The target was the DUF4174 domain-containing protein from Psychroflexus.

Target sequence: MKFLIGFILFNFMMSSQGFNDKRILVLTAKEMTSEVTEQLDRLQKNSLEVEKRRLAIFTLINGKVKAIINSSDRSLEFVTKNKDDFTETSTLTLYLIGLDQGLKNTFKGLENPQQIFRHIDNMPMRQAEIRINRE

Starting minibinder sequence: MTKEEAIKFFKEIIEELEKKRGESEAIDKAINAAEAILEVIEENEIEKGEDFVQYYMSILKKLQ

Backbone model:
């Protein structure tokens, strides 16, 4: 037990350096448009499915990061620190970031939340969560 | 941490915890969680096994 506990603590420290507590969706655009507003409305109407997937939602518009749904201190720090990695386009773009801080998918334009959820549900970590939480 | 290293990690945890199966609800839940995670790791290509270890640690913390 002591040796196993020491090994677990060591790996936990390493994982915290390269790991987020939330999956992240960043909505980028050069300005707030009706398309951005519609996308946020769709996501907010699905807030339970968003929360169930540990998904934090942010906007990044004209260089300004804003937390919208389900954010945490760690997820906000990640987006703020890495905001230059989310290229703003003339139209709405969505960046989906996994718990491993990796870019998993990019959606261009208005997107059905169910498509975003499908991408998340195909992630191995999400599959583990589904089984353990009996979803 | 590679897929193979993660598999070894969870197999070793399961082996050690199985010696204590039935001693408490927390131990039984810890075994079941490790088995579920191992199954997913074996079924998929994974890039960072550390993510699964971190998740498992969060589960163990809730069982305290």
């Amino acid at each position: 037990m002591k040796f196993l506990i020491g090994f677990i603590l060591f790996n936990f420290m390493m994982s915290s350096q390269g790991f987020n507590d939330k999956r992240i969706l960043v909505l980028t655009a050069k300005e707030m448009t009706s398309e951005v507003t519609e996308q946020l409305d769709r996501l907010q109407k699905n807030s339970l499915e968003v929360e169930k997937r540990r998904l934090a939602i942010f906007t990044l518009i004209n260089g300004k990061v804003k937390a919208i749904i389900n954010s945490s201190d760690r997820s906000l720090e990640f987006v703020t620190k890495n905001k230059d990695d989310f290229t703003e386009t003339s139209t709405l773009t969505l960046y989906l970031i996994g718990l491993d801080q990796g870019l998993k998918n990019t959606f261009k334009g208005l997107e059905n939340p169910q498509q975003i959820f499908r991408h998340i549900d195909n992630m191995p970590m999400r599959q583990a969560e589904i089984r353990i939480n009996r979803e | 941490m590679t897929k193979e290293e993660a598999i070894k990690f969870f197999k070793e945890i399961i082996e050690e915890l199985e010696k204590k199966r039935g001693e408490s609800e927390a131990i039984d839940k810890a075994i079941n969680a490790a088995e579920a995670i191992l199954e997913v790791i074996e079924e998929n290509e994974i890039e960072k096994g550390e993510d699964f270890v971190q998740y498992y640690m969060s589960i163990l913390k809730k069982l305290q």

All structures and binding outcomes below were computed, not measured.

## Design 1: A33W

Binder A33, in helix 2, only grazed target I132. Against the parent sequence, A33W was predicted to make a better binder, and it was kept. The tryptophan rested against I132, probably burying more nonpolar surface, although binder N44 lost its hydrogen bond to target Q127.

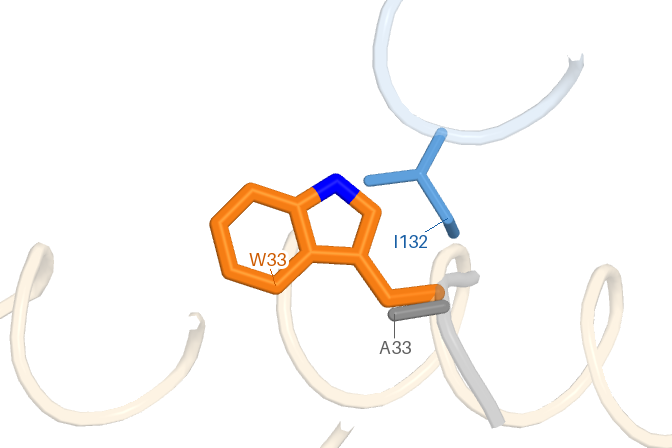
A33W beside target I132, with the old side chain gray, the new one orange and the target residue blue. Here and below, any dashes link polar atoms that lie close in one sampled model; only those that persist from model to model count as bonds in the text.

## Design 2: D51S

Binder D51, in helix 3, lay against target F19 and near the like charge of target D100. D51S was evaluated for binding, and the prediction was strongly unfavorable. The serine only brushed target F19, D100 and M125, and the binder shifted, drawing its I37 and Y55 off target I132. The contacts did not explain why removing a likely repulsion cost so much.

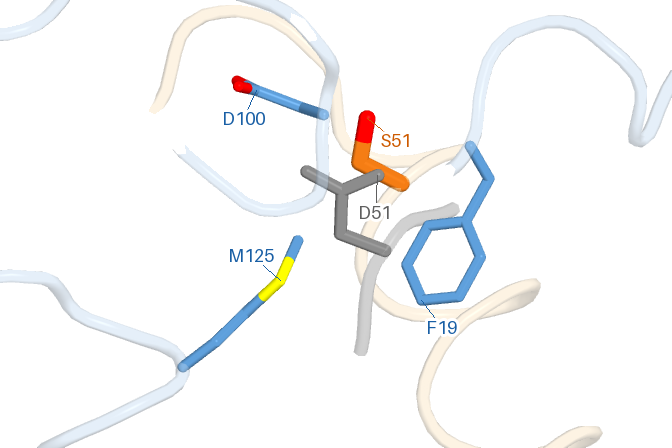
D51S with target F19, D100 and M125.

## Design 3: N44F

Binder loop residue N44 sat against target P124. With N44F, predicted binding worsened sharply. The ring met target Q127 instead, and the binder moved, separating its I46 from target P124 and its I37 and Y55 from target I132. This parent sequence may have been unable to fit the ring without repositioning.

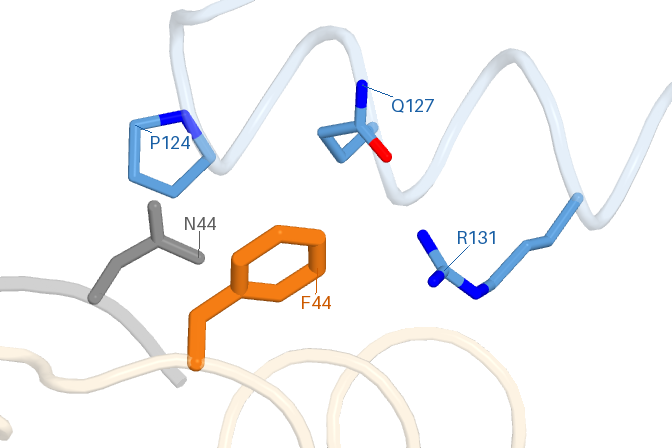
N44F with target P124, Q127 and R131.

## Design 4: I37R+E43L+K48I+Q54M

In binder helix 2, I37 touched target I132 and E43 formed a salt bridge with target R131. Loop residue K48 had no stable partner, while Q54 in helix 3 met target F12 and F19. Together the mutations were predicted to leave a far poorer binder. It could not be placed reliably, plausibly because a nonpolar contact and a charge pair were both disrupted.

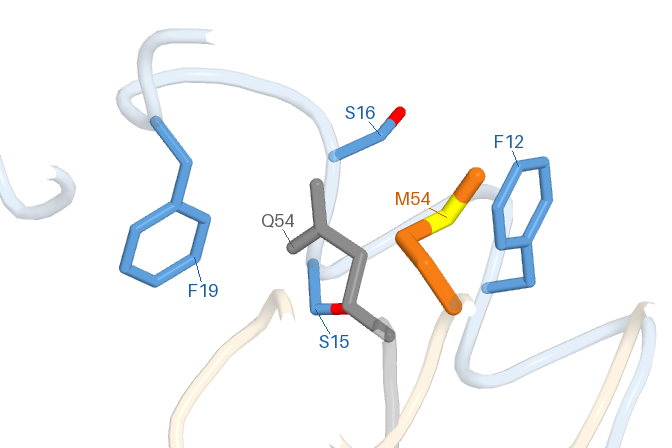
Q54M overlaid on the parent pose, with target F12, S15, S16 and F19.

## Design 5: E39A+K61I

Binder E39, in helix 2, skimmed target R131, and K61, in helix 3, made no lasting contact. The computed verdict on the pair was strongly unfavorable. A39 met target R131 and I61 met target F12, but in a shifted pose that parted binder I37 from target I132 and binder V40 from R131. The gains apparently did not offset the losses.

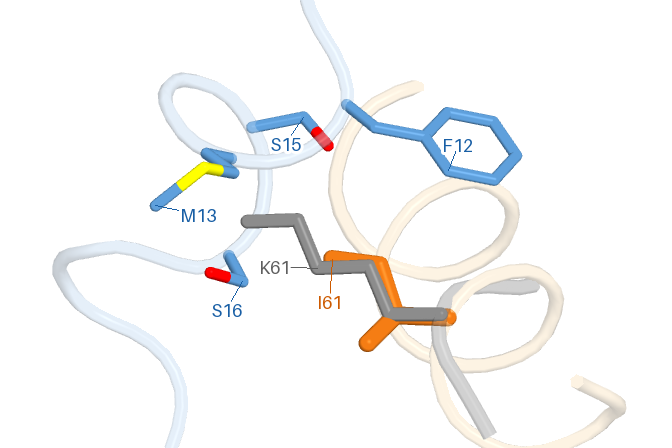
K61I near target F12 and M13, with the old binder overlaid on the new pose.

## Design 6: F9I+E16P

In binder helix 1, F9 leaned on target F7 and E16 grazed target M1. With both mutations, modelled binding fell steeply, and no dependable pose emerged. Proline lacks the backbone amide hydrogen that a helix uses, so it may have disturbed the fold, though F9I could also have contributed.

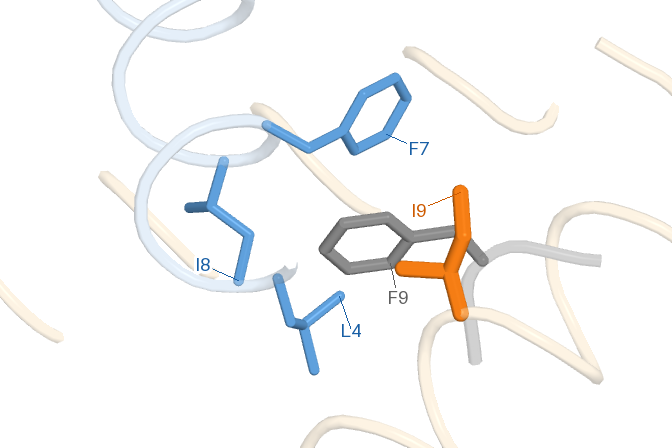
F9I with target L4, F7 and I8.

## Design 7: F52L

Binder F52, in helix 3, spanned target P124, M125 and A128. Against the parent sequence, F52L was predicted to give a poorer binder. Leucine reached only M125, although binder N44 regained its hydrogen bond to target Q127. The broader aromatic ring probably covered this nonpolar patch better.

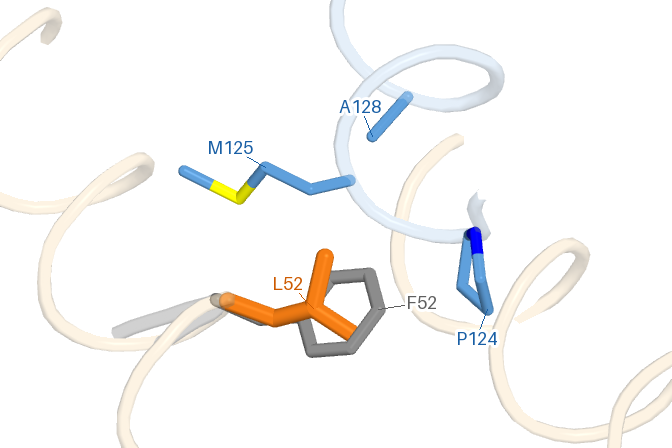
F52L with target P124, M125 and A128.

## Design 8: I27V+W33A+N44L+K61M

Binder W33 contacted target I132 and binder N44 contacted target P124, while I27 in helix 2 and K61 had no regular partners. The predicted effect of the combination was unfavorable. A33 still reached I132, L44 met target P124 and Q127, and M61 found target F7, but binder Q54 left target F19. These changes did not single out a cause.

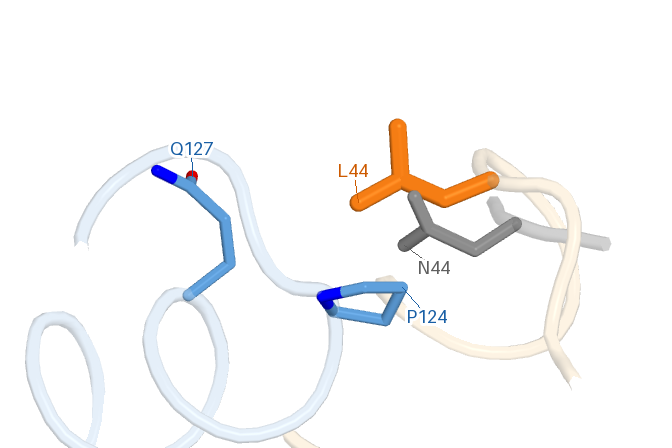
N44L with target P124 and Q127.

## Design 9: V40K

Binder V40, in helix 2, nestled among target P124, Q127, A128 and R131. With V40K, predicted binding became far worse, and the binder's placement was uncertain. A long, positive side chain probably suited neither this snug site nor the neighboring arginine.

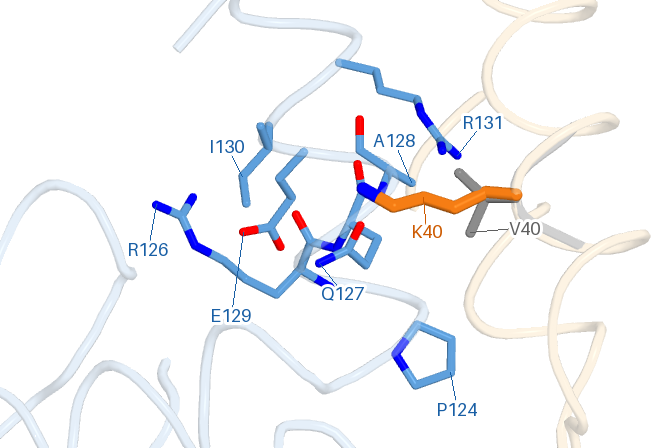
V40K overlaid on the parent pose, with target P124, Q127, A128 and R131.

## Design 10: E45M+E50N

Binder loop residue E45 lightly touched target P124, and E50, in helix 3, had no consistent contact. The pair was predicted to produce a much poorer binder. No trustworthy pose was found, and the sparse original contacts did not explain the loss.

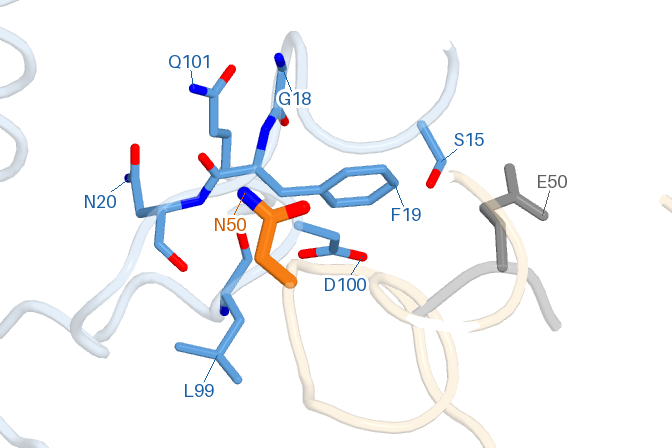
E50N overlaid on the parent pose, near target F19, L99 and D100.

## Design 11: R21K+N32H+G49P+D51S

Binder R21 in a loop, N32 in helix 2 and G49 in helix 3 had no persistent contacts, while D51 lay against target F19 near target D100. The computed call on binding was favorable, and all four mutations joined W33 in the parent sequence. H32 reached target E135, and S51 kept the F19 contact without the like charge. Because D51S alone had fared badly, its companions evidently mattered. Proline may have steadied the start of helix 3, but no design isolated it.

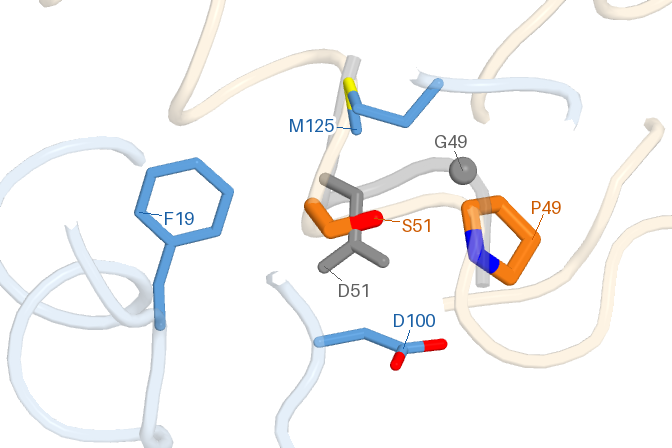
G49P+D51S with target F19, D100 and M125.

## Design 12: E39D

In the new parent sequence, binder E39 formed a salt bridge with target R131. With E39D, predicted binding held about level, and the mutation was not kept. The shorter aspartate scarcely reached R131, while binder F9 gained contact with target I8. The bridge may have been dispensable, or its loss compensated.

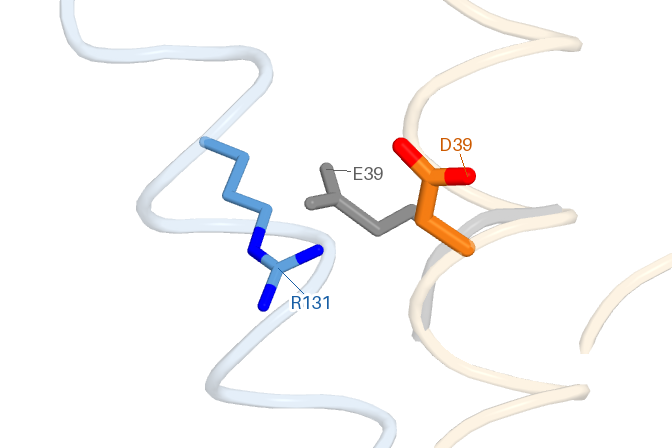
E39D with target R131.

## Design 13: W33A+N44F

Binder W33 rested on target I132, and binder N44 on target P124. Against the parent sequence, the pair was predicted to make a better binder, and both mutations were kept. A33 retained I132, and F44 covered target P124 and Q127. Binder H32 gained contact with I132 and hydrogen bonds to the backbone of target R131 and I132. Removing the tryptophan may have let helix 2 settle in a way that accommodated F44, although the parent sequence had also changed since design 3.

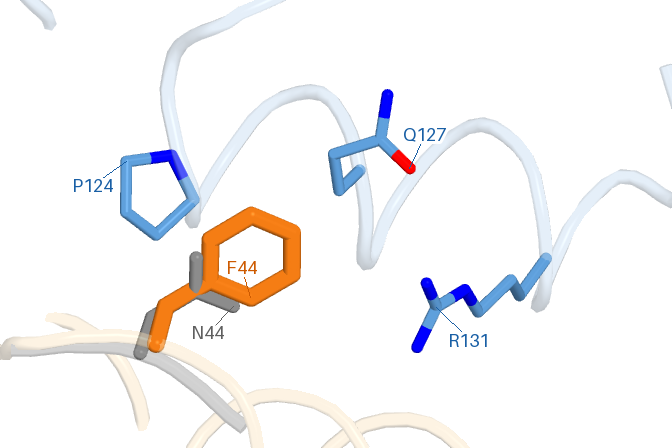
N44F with target P124, Q127 and R131.

## Design 14: F9M+E12M+V40S+Q54A

Binder F9 and E12, in helix 1, had no stable contacts here. V40 sat among target P124, Q127, A128 and R131, and Q54 touched target F19. The prediction for the set was strongly unfavorable. In a shifted pose, S40 touched A128 and hydrogen-bonded to the P124 backbone, while A54 met target F12 and F19. Losing valine's nonpolar fit was a likely cause, though it was not tested alone.

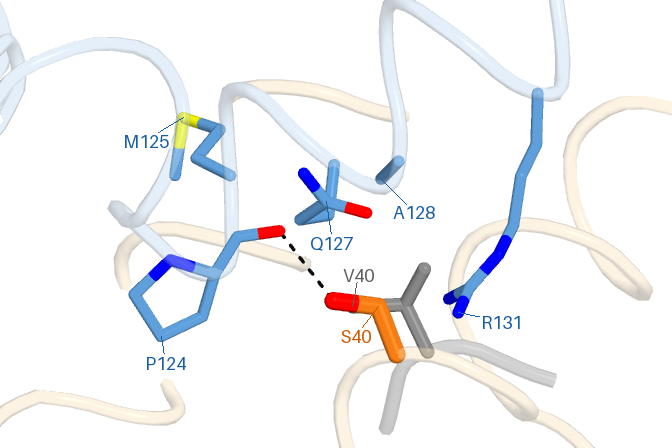
V40S with target P124, Q127, A128 and R131.

## Design 15: F52I+Q54F

In binder helix 3, F52 covered target P124 and M125, and Q54 met target F19. With both mutated, modelled binding worsened. I52 kept only M125, F54 merely brushed target R74, and binder A36 lost target I132. The resemblance to F52L suggested that position 52 needed its ring, though Q54F may have shared the cost.

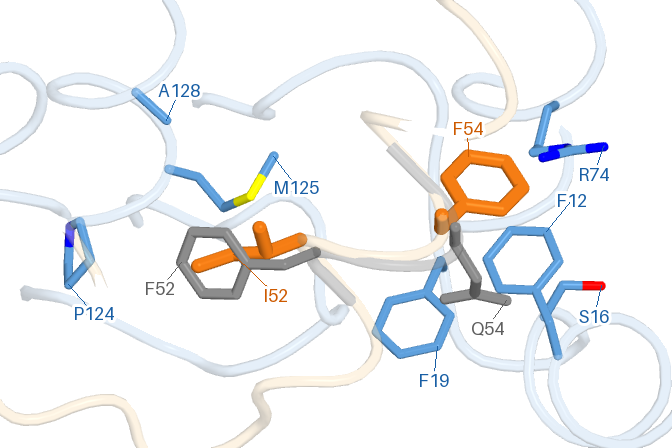
F52I+Q54F with target F19, R74, P124 and M125.

## Design 16: I46H+E47V

In the binder loop, I46 lay against target P124 and E47 sat near the like charge of target D100. The pair was predicted to leave binding essentially unchanged and was not kept. The pose shifted, V47 took over the P124 contact that H46 largely gave up, and binder K48 formed a salt bridge with D100. Gains and losses may have balanced.

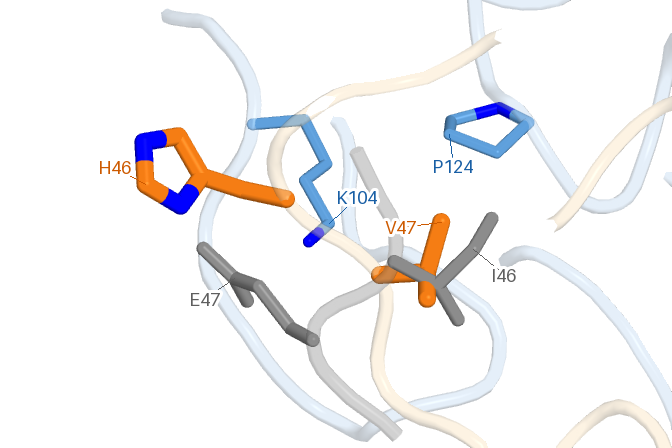
I46H+E47V with target K104 and P124.

## What the predictions favored

The best sequence was design 13, which differed from the start by R21K+N32H+N44F+G49P+D51S. It was predicted to bind far better than the starting design, with a confidently modelled interface.

Final sequence: MTKEEAIKFFKEIIEELEKKKGESEAIDKAIHAAEAILEVIEEFEIEKPESFVQYYMSILKKLQ

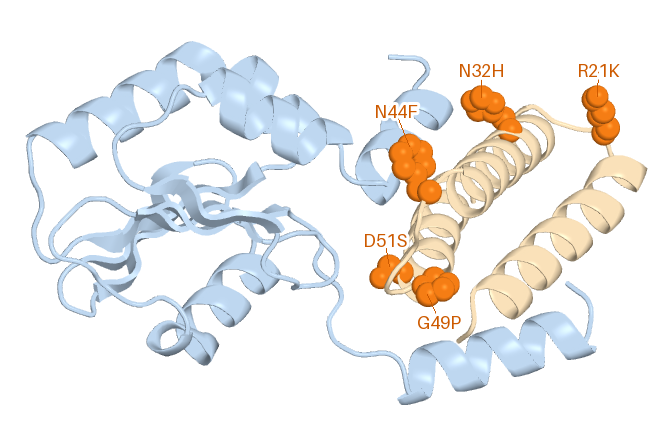
The final complex, with the target pale blue, the binder pale orange and side chains that differ from the start as orange spheres.

The predictions favored nonpolar coverage of the target helix from P124 to I132. At its center, the binder did best with a compact hydrophobic V40 and an aromatic F52. Binder A33, A36, I37, Y55 and I59 surrounded target I132, while F44 and I46 covered target P124.

Polar residues lined the edges. Binder H32 hydrogen-bonded to the target backbone, E39 and E43 paired with target R131, and S51 and Q54 met target F19. Aspartate was tolerated at binder position 39, as was the paired change at 46 and 47. S51 and F44 were favored only in combinations, and W33 helped early but was absent from the best design.

The predictions argued against lysine at binder position 40 and leucine at 52. From combined mutations only, they also cautioned against serine at 40, isoleucine at 52, proline within helix 1, and replacing I37 and E43 together. New contacts did not pay off in any design where the binder shifted and its I37 left target I132.